Researcher: The target is a YraN family protein from Litorivivens sp.: MARKVRIISRNFRSRFGEIDLIGYHRQELVFFEVRFRRHQHYGGAAMSVDRRKQQRLLKTAQFYLTANPDAQTKPCRFDVLAITLDNSQLEYTWYKAAFTATDIYPDAF

The starting nanobody, numbered sequentially along its chain, is: EVQLVESGGGLVQPGGSLRLSCAASGGTIYSSRVGWFRQAPGKEREFVAAILWSFRYTAYADSVKGRFTISADNSKNTAYLQMNSLKPEDTAVYYCAKKTVYNGADWGQGTLVTVSS

Folding the sequences together gives this model.
């Protein structure tokens, strides 16, 4: 996993969805979506997390925070970790803050 | 259930400023959306501003953008609404609300803001 990330949970599930990895990076709590990149279309729409998935991830993250009070005091973000197999080598691309709550909410409240 | 208590309302002249507070107890507010709403006499309650602190999200009604700022202080479990450049049409009872995980909301009792010369 990316340098200086302390993983605290893997495959966290709720009735709203699943989060692949949860960890601390610096003073932030990070919710990771792990994606496999497709050849020749790196970083394109195939790497995007669609809006419905984003909504499920946010709801699941809020459930995690409710269930884990010690985590509630840290600012949070959603990252994408893209994994590519290139010439028998695993390569990792880390997209920090890949989407935000502003991207998710169709109305303010 | 989270209890919300608003404070900071009062009488202020047009162009003035006020800061409203929404103190929470019985649960924390940083991982859920917290919002301010207002209701003038004879009108429907309308959205003013919202924050989701954990994810650095804020939103504002068009009528208050640039004049009002929502924030939160996690050490005090309190959300704030800084209201600048107040106008008579901002006169209302201001309510704080917190979304629950299950799409419901907890509401405060309200604090009166009167903007009048």
């Amino acid at each position: 996993m990316a340098r200086k990330v302390r993983i605290i949970s893997r495959n966290f599930r709720s009735r709203f969805g699943e989060i692949d990895l949860i960890g601390y990076h610096r003073q932030e709590l990070v919710f990771f979506e792990v994606r496999f990149r497709r050849h020749q279309h790196y970083g394109g729409a195939a790497m995007s997390v669609d809006r419905r998935k984003q909504q499920r991830l946010l709801k699941t993250a809020q459930f995690y925070l409710t269930a884990n009070p010690d985590a509630q005091t840290k600012p949070c973000r959603f990252d994408v970790l893209a994994i590519t197999l290139d010439n028998s080598q695993l390569e990792y691309t880390w997209y920090k803050a890949a989407f935000t709550a502003t991207d998710i909410y169709p109305d303010a409240f | 259930e989270v209890q919300l208590v608003e404070s900071g309302g009062g009488l202020v002249q047009p162009g003035g400023s006020l800061r409203l507070s929404c103190a929470a107890s019985g649960g924390t507010i940083y991982s859920s959306r917290v919002g301010w709403f207002r209701q003038a006499p004879g009108k429907e309650r309308e959205f003013v501003a919202a924050i989701l602190w954990s994810f650095r999200y804020t939103a504002y009604a068009d009528s208050v953008k640039g004049r009002f700022t929502i924030s939160a202080d996690n050490s005090k479990n309190t959300a704030y609404l800084q209201m600048n450049s107040l106008k008579p049409e901002d006169t209302a009872v201001y309510y704080c609300a917190k979304k629950t995980v299950y799409n419901g909301a907890d509401w405060g009792q309200g604090t009166l803001v009167t903007v009048s010369s």

Modeller: Every structure and binding outcome here comes from computation rather than experiment.

Researcher: Would the binder bind better or worse after Phe55Met/Arg56Met in CDR2?

Modeller: Worse, by prediction. Phe55 lies in a hydrophobic patch formed by the target's Phe31, Leu58, Leu65, Cys76 and Phe78. Methionine keeps only Phe78 of these, shifting toward Thr100, Ala101 and Ile104. Met56 still touches the target's Pro75 but lacks the charge for arginine's salt bridge to Glu28. Either loss could be responsible.

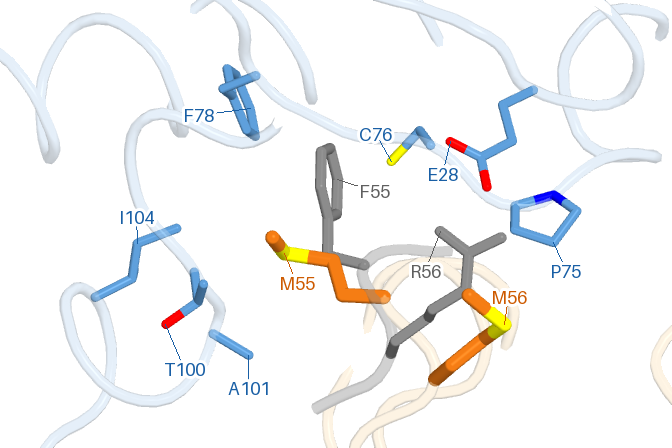
Phe55Met/Arg56Met near the target's Glu28, Pro75 and Phe78, with old side chains gray, new ones orange and target residues blue. Throughout, dashed lines are the polar contacts of just the one model drawn; a bond that most other predictions lack is treated as absent in the text.

Researcher: Does Ser31Asn/Val34Glu in CDR1 improve binding?

Modeller: No, predicted binding is far worse. Asn31 stays against the target's Gln62 and Leu65 and adds a hydrogen bond to Thr66, while the binder's Phe47 loses the target's Ala108 and Phe109. Position 34 hardly reaches the target with either residue. It usually faces the nanobody's core, so a buried charge may be the problem.

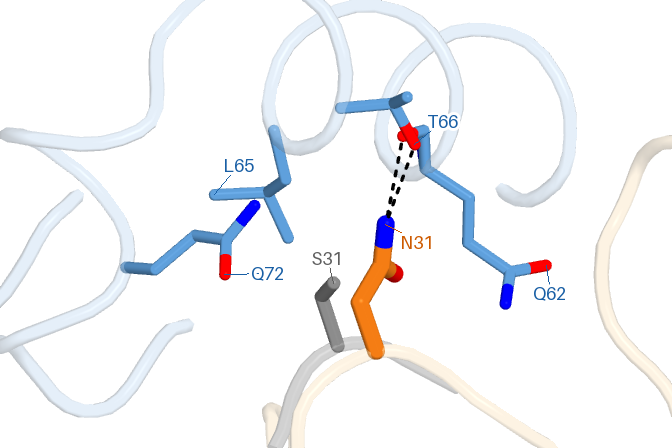
Ser31Asn beside the target's Gln62, Leu65 and Thr66.

Researcher: Does Thr28Val/Tyr102Ser gain or lose affinity?

Modeller: Neither, in the prediction. Thr28 in CDR1 gives up a hydrogen bond to the target's Gln72, and Tyr102 in CDR3 gives up contact with Arg15. Neither replacement holds a steady contact, so those interactions seem dispensable.

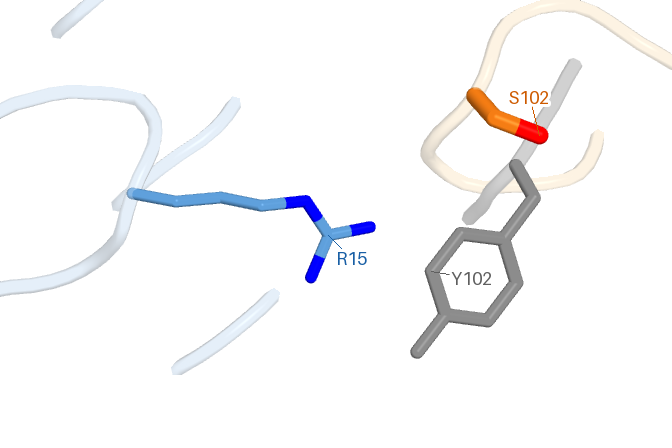
Tyr102Ser near the target's Arg15.

Researcher: Would binding be better or worse with Ser54Phe/Ala97Trp?

Modeller: Far worse, as modelled, and no reliable bound arrangement emerges. Ser54 in CDR2 makes a backbone-to-backbone hydrogen bond with the target's Cys76, and Ala97 in CDR3 sits against Phe109. Both are small residues at close quarters, where a large ring may not fit.

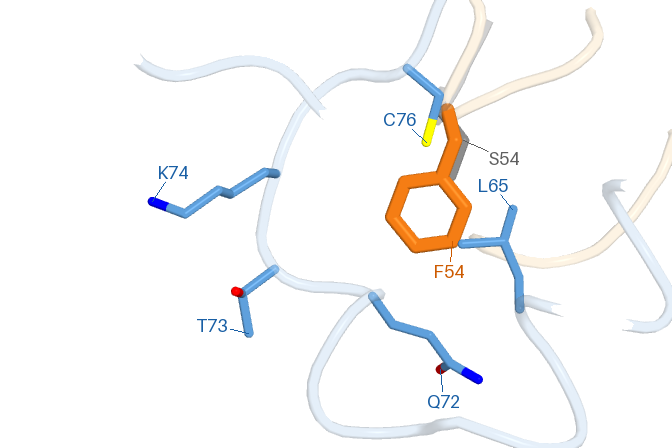
Ser54Phe near the target's Leu65, Gln72 and Cys76.

Researcher: Does Tyr30His/Ser31Thr make it bind better?

Modeller: No, predicted binding stays about the same. Tyr30 only grazes the target's Gln72, whereas histidine rests against it and hydrogen-bonds to its backbone. Thr31 keeps serine's contacts with Gln62 and Leu65 and also reaches Gln72. The binder's Thr28 loses its bond there, so this may be an even trade.

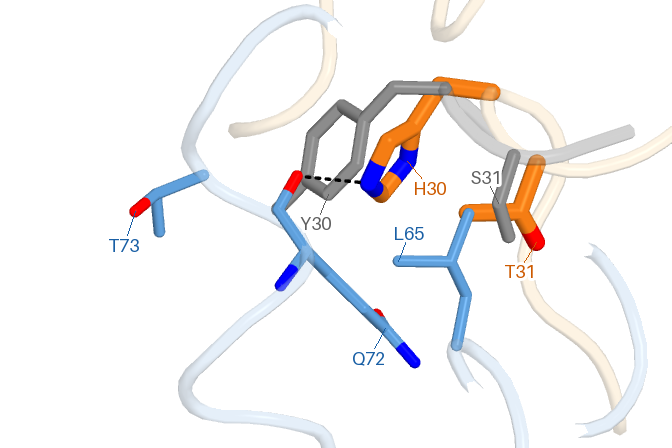
Tyr30His/Ser31Thr beside the target's Leu65 and Gln72.

Researcher: Is affinity gained or lost with Phe55Tyr alone?

Modeller: Much is predicted to be lost, and the binder has no dependable placement. The only addition is a hydroxyl, on a ring surrounded by the target's Phe31, Leu58, Leu65 and Phe78. That patch probably offers it neither room nor a hydrogen-bond partner.

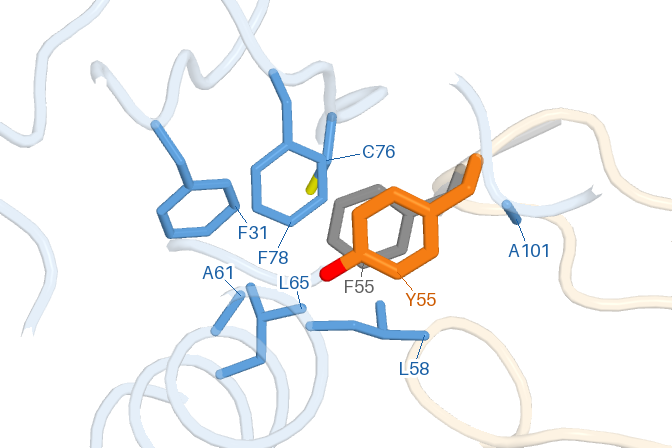
Phe55Tyr among the target's Phe31, Leu58, Leu65 and Phe78.

Researcher: Would it bind better or worse after Ser31Gln/Arg56Lys?

Modeller: Better, by prediction, and this becomes the working design. Gln31 keeps the backbone hydrogen bond to the target's Gln62 and the contact with Leu65, and its longer side chain hydrogen-bonds to Thr66. Lys56 preserves the Glu28 salt bridge and Pro75 contact. The binder's Tyr30 now engages Leu65, and its framework Asn74 bonds to the backbone of the target's Gln72, while Thr28 lets go. CDR1 seems better seated, though neither change can take sole credit.

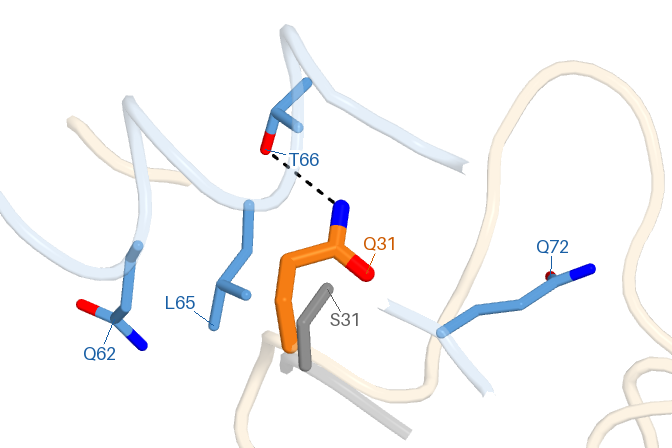
Ser31Gln beside the target's Gln62, Leu65 and Thr66.

Researcher: Does Leu52Val/Ala97Met improve on that?

Modeller: No, binding is expected to be far worse, with no trustworthy complex. Leu52 in CDR2 only brushes the target's Leu58, Gln62, Ala101 and Tyr105, and valine is shorter still. Methionine might also crowd the spot where Ala97 meets the target's Phe109.

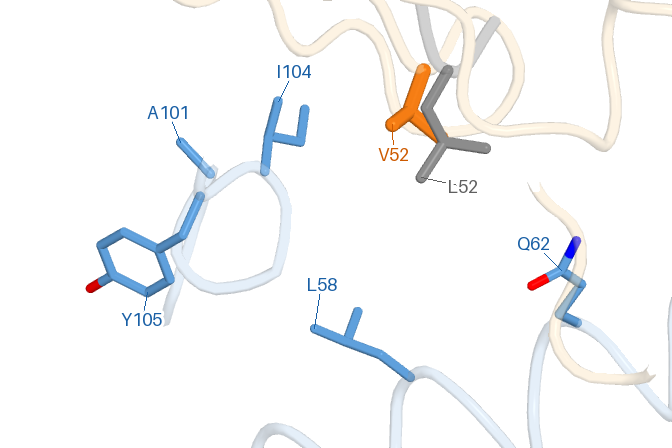
Leu52Val near the target's Leu58, Ala101 and Tyr105.

Researcher: Does Gln31Phe/Tyr102Phe gain or lose affinity?

Modeller: It loses predicted affinity. The new ring at 31 touches the target's Gln62, Leu65 and Gln72, but the hydrogen bonds to Gln62 and Thr66 disappear. Phe102 keeps tyrosine's contact with the target's Phe16 and adds Lys59 and Gln62. Meanwhile, the binder's Tyr30 loses its bond to Leu65, and Phe55 loses part of its patch. The added contacts apparently don't compensate.

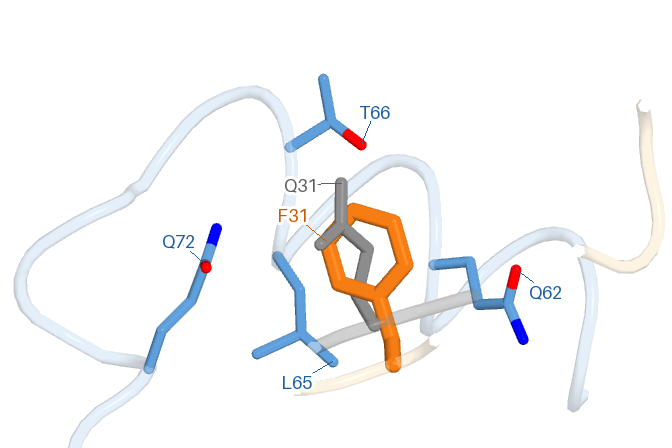
Gln31Phe beside the target's Gln62, Leu65, Thr66 and Gln72.

Researcher: Would Ser54Leu bind better or worse?

Modeller: Far worse, the prediction says. The backbone bond to the target's Cys76 survives, and leucine adds contacts with Leu65, Gln72 and Cys76. But the binder's Tyr30 loses Leu65, and Trp53 loses Thr73. The larger side chain seems to take space its neighbours need.

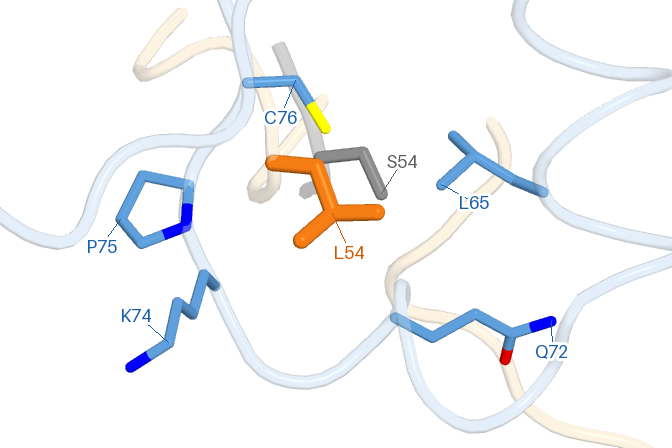
Ser54Leu among the target's Leu65, Gln72 and Cys76.

Researcher: Does Leu52Tyr/Tyr102Trp strengthen binding?

Modeller: No, predicted binding falls sharply, and the binder's position becomes uncertain. Both changes add bulk, one near the target's Leu58 and Tyr105, the other against Phe16. Position 102 has tolerated serine, so I suspect a rigid ring at 52, but tryptophan could also be responsible.

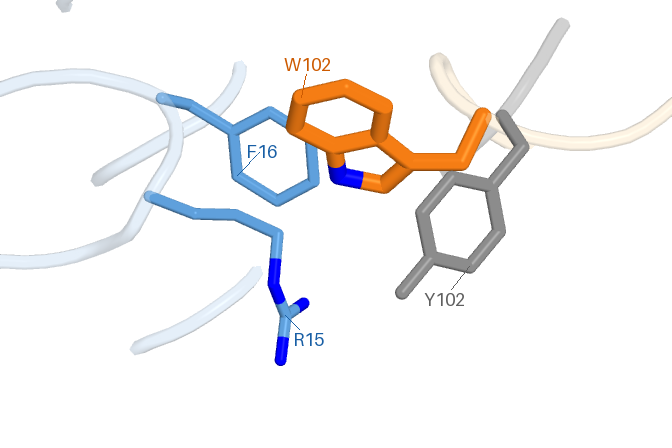
Tyr102Trp near the target's Arg15 and Phe16, with the variant laid onto the earlier design's pose.

Researcher: Is affinity gained or lost with Tyr30Gly/Phe55Tyr?

Modeller: A large loss is predicted, again without a credible complex. Glycine removes the side chain that lies against the target's Leu65 and Gln72. Phe55Tyr alone had a similar effect on the starting design, so this says little about position 30.

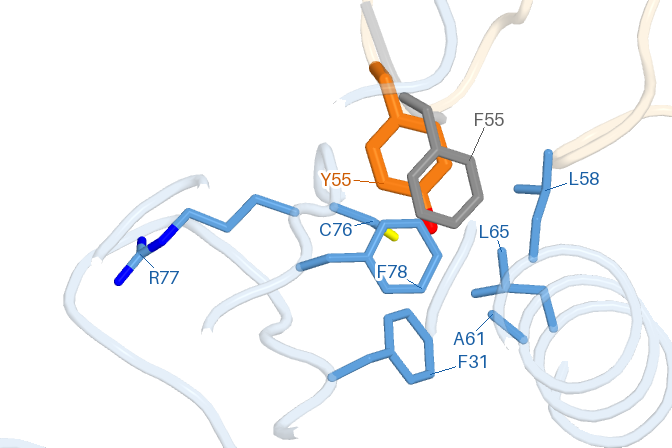
Phe55Tyr near the target's Leu58, Leu65 and Phe78, with the variant laid onto the earlier design's pose.

Researcher: Would binding be better or worse after Leu52Met?

Modeller: Better, as computed, so it joins Gln31 and Lys56 in the working design. Methionine settles against the target's Leu58 and Tyr105, which leucine only skims. Its long, flexible side chain probably fills a gap that suits neither branching nor a ring. The binder's Phe55 trades Leu58 for Ala61, and Val101 gains Gln62 and Phe63, although Tyr57 loses a hydrogen bond to Ala108.

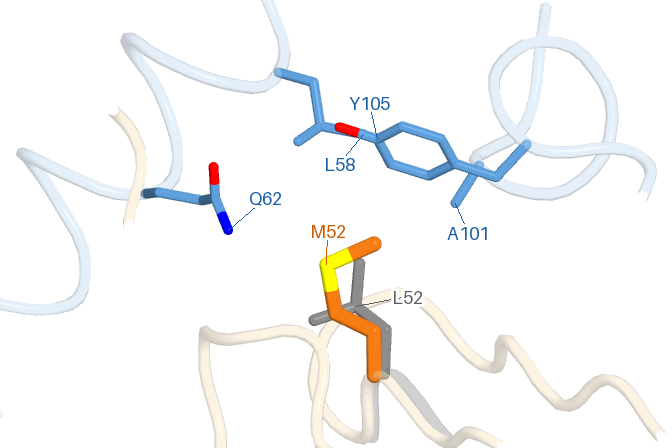
Leu52Met beside the target's Leu58 and Tyr105.

Researcher: Does Tyr30Leu/Lys99Arg make it bind better?

Modeller: No, it is predicted to bind worse. Tyr30 touches the target's Leu65 and Gln72 and hydrogen-bonds to Leu65's backbone, while leucine makes no lasting contact. Arg99 in CDR3 keeps lysine's contact with the target's Phe109 and adds a bond to its backbone, but the binder's Val101 loses Gln62 and Phe63. Losing tyrosine is a plausible cause.

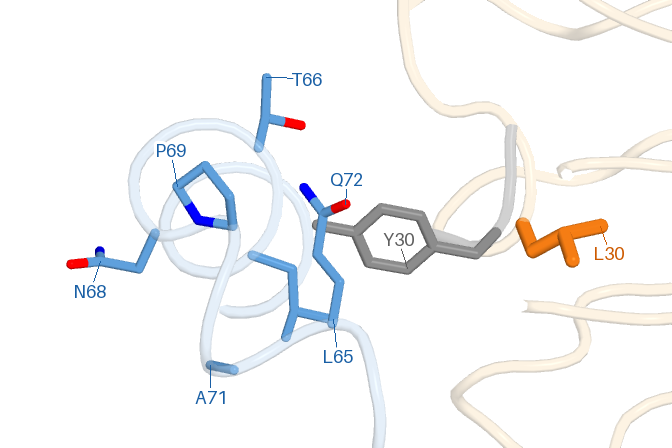
Tyr30Leu near the target's Leu65 and Gln72.

Researcher: Does Tyr30Arg/Tyr102Met gain or lose affinity?

Modeller: It loses heavily in the prediction. Arg30 bonds to the backbone of the target's Gln72 but leaves Leu65, and the binder's Trp53 and Asn74 both lose Gln72. Met102 keeps tyrosine's contacts with the target's Arg15 and Phe16. That points toward position 30, without isolating it.

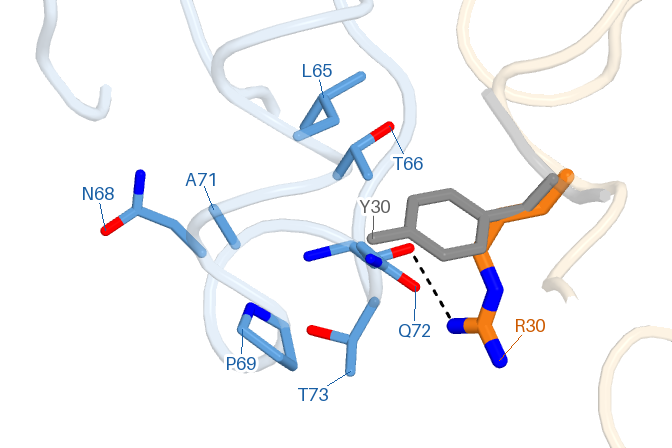
Tyr30Arg near the target's Leu65 and Gln72.

Researcher: Would Ser54Asn bind better or worse?

Modeller: Worse, by prediction. Asparagine keeps the bond to the target's Cys76 and adds hydrogen bonds to the backbone of Gln72 and Lys74. However, the binder's Tyr30 loses Leu65 and Gln72. As with leucine, a larger residue here appears to displace Tyr30, and the new bonds may only soften the cost.

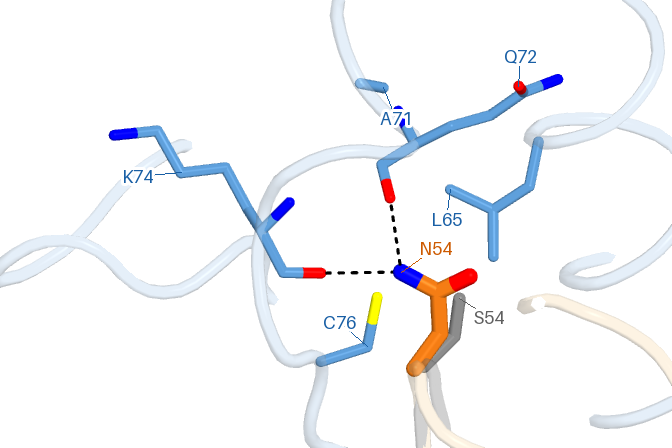
Ser54Asn among the target's Leu65, Gln72, Lys74 and Cys76.

Researcher: Does Ser32Arg/Phe55His improve binding?

Modeller: No, modelled binding is far worse, with no convincing way to dock. Ser32 in CDR1 scarcely touches the target's Gln62, and arginine adds bulk and charge there. Histidine replaces the nonpolar ring against Ala61, Leu65, Cys76 and Phe78 with a polar one. That fits the tyrosine result, though arginine may contribute.

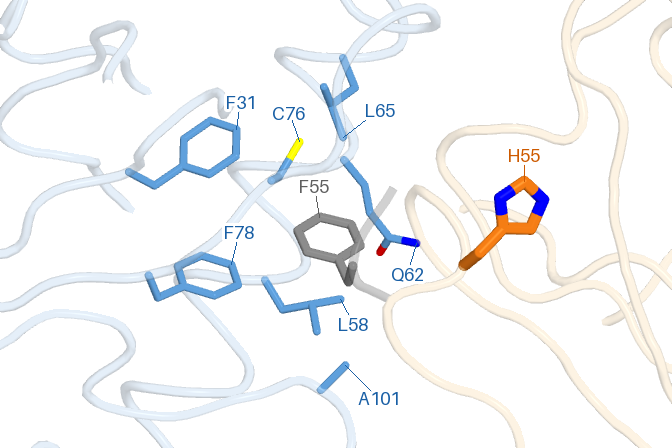
Phe55His near the target's Leu65, Cys76 and Phe78, with the variant laid onto the earlier design's pose.

Researcher: Is affinity gained or lost with Tyr30Phe/Trp53Leu?

Modeller: Lost, according to the prediction. Phe30 touches the target's Leu65, Gln72, Lys74 and Cys76 but has no hydroxyl to bond to Leu65's backbone. Trp53 in CDR2 spans the target's Gln72, Lys74 and Pro75, whereas leucine keeps no stable contact. Either loss could matter.

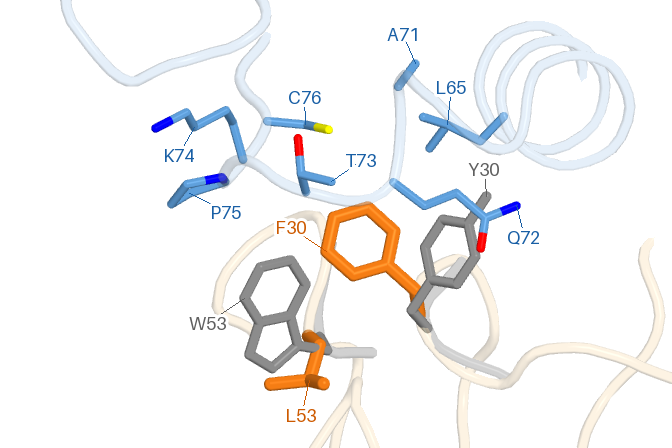
Tyr30Phe/Trp53Leu near the target's Leu65, Gln72, Lys74 and Pro75.

Researcher: Which design is best overall?

Modeller: The one carrying Ser31Gln/Leu52Met/Arg56Lys, which has a confidently modelled interface and is predicted to bind far better than the start: EVQLVESGGGLVQPGGSLRLSCAASGGTIYQSRVGWFRQAPGKEREFVAAIMWSFKYTAYADSVKGRFTISADNSKNTAYLQMNSLKPEDTAVYYCAKKTVYNGADWGQGTLVTVSS

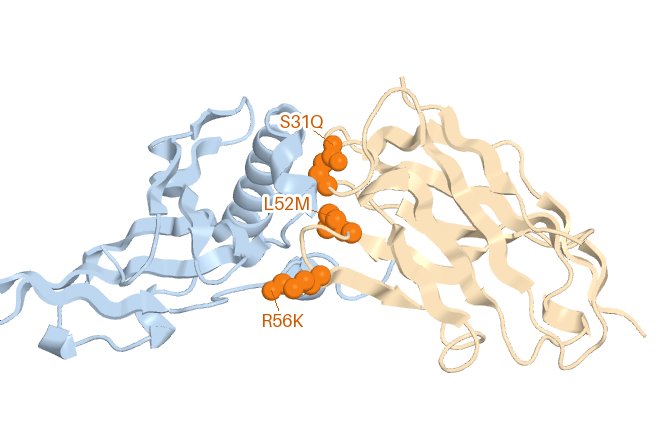
The whole final complex, with the target pale blue, the binder pale orange and side chains that differ from the start as orange spheres.

Researcher: What does this target want from a binder?

Modeller: The predictions favor a closely fitted CDR2. That means phenylalanine at 55 in the hydrophobic patch around the target's Leu65 and Phe78, flexible methionine at 52 against Leu58 and Tyr105, and small serine at 54, its backbone paired with Cys76. The best design also keeps broad tryptophan at 53 over the target's Pro75 and a positive charge at 56 for Glu28.

In CDR1, they favor tyrosine at 30 and glutamine at 31, hydrogen-bonding to the target's helix at Gln62, Leu65 and Thr66. The binder's Arg33, Phe47, Tyr57 and Lys99 cover the target's C-terminal stretch, and Val101 meets Phe16 and Phe63. Binder positions 28 and 102 seem less essential.

They disfavor polar rings at 55 and larger side chains at 54 and, on evidence from paired changes only, bulk at 97 and charge at 34. Extra contacts tend not to pay when they displace a well-seated neighbour.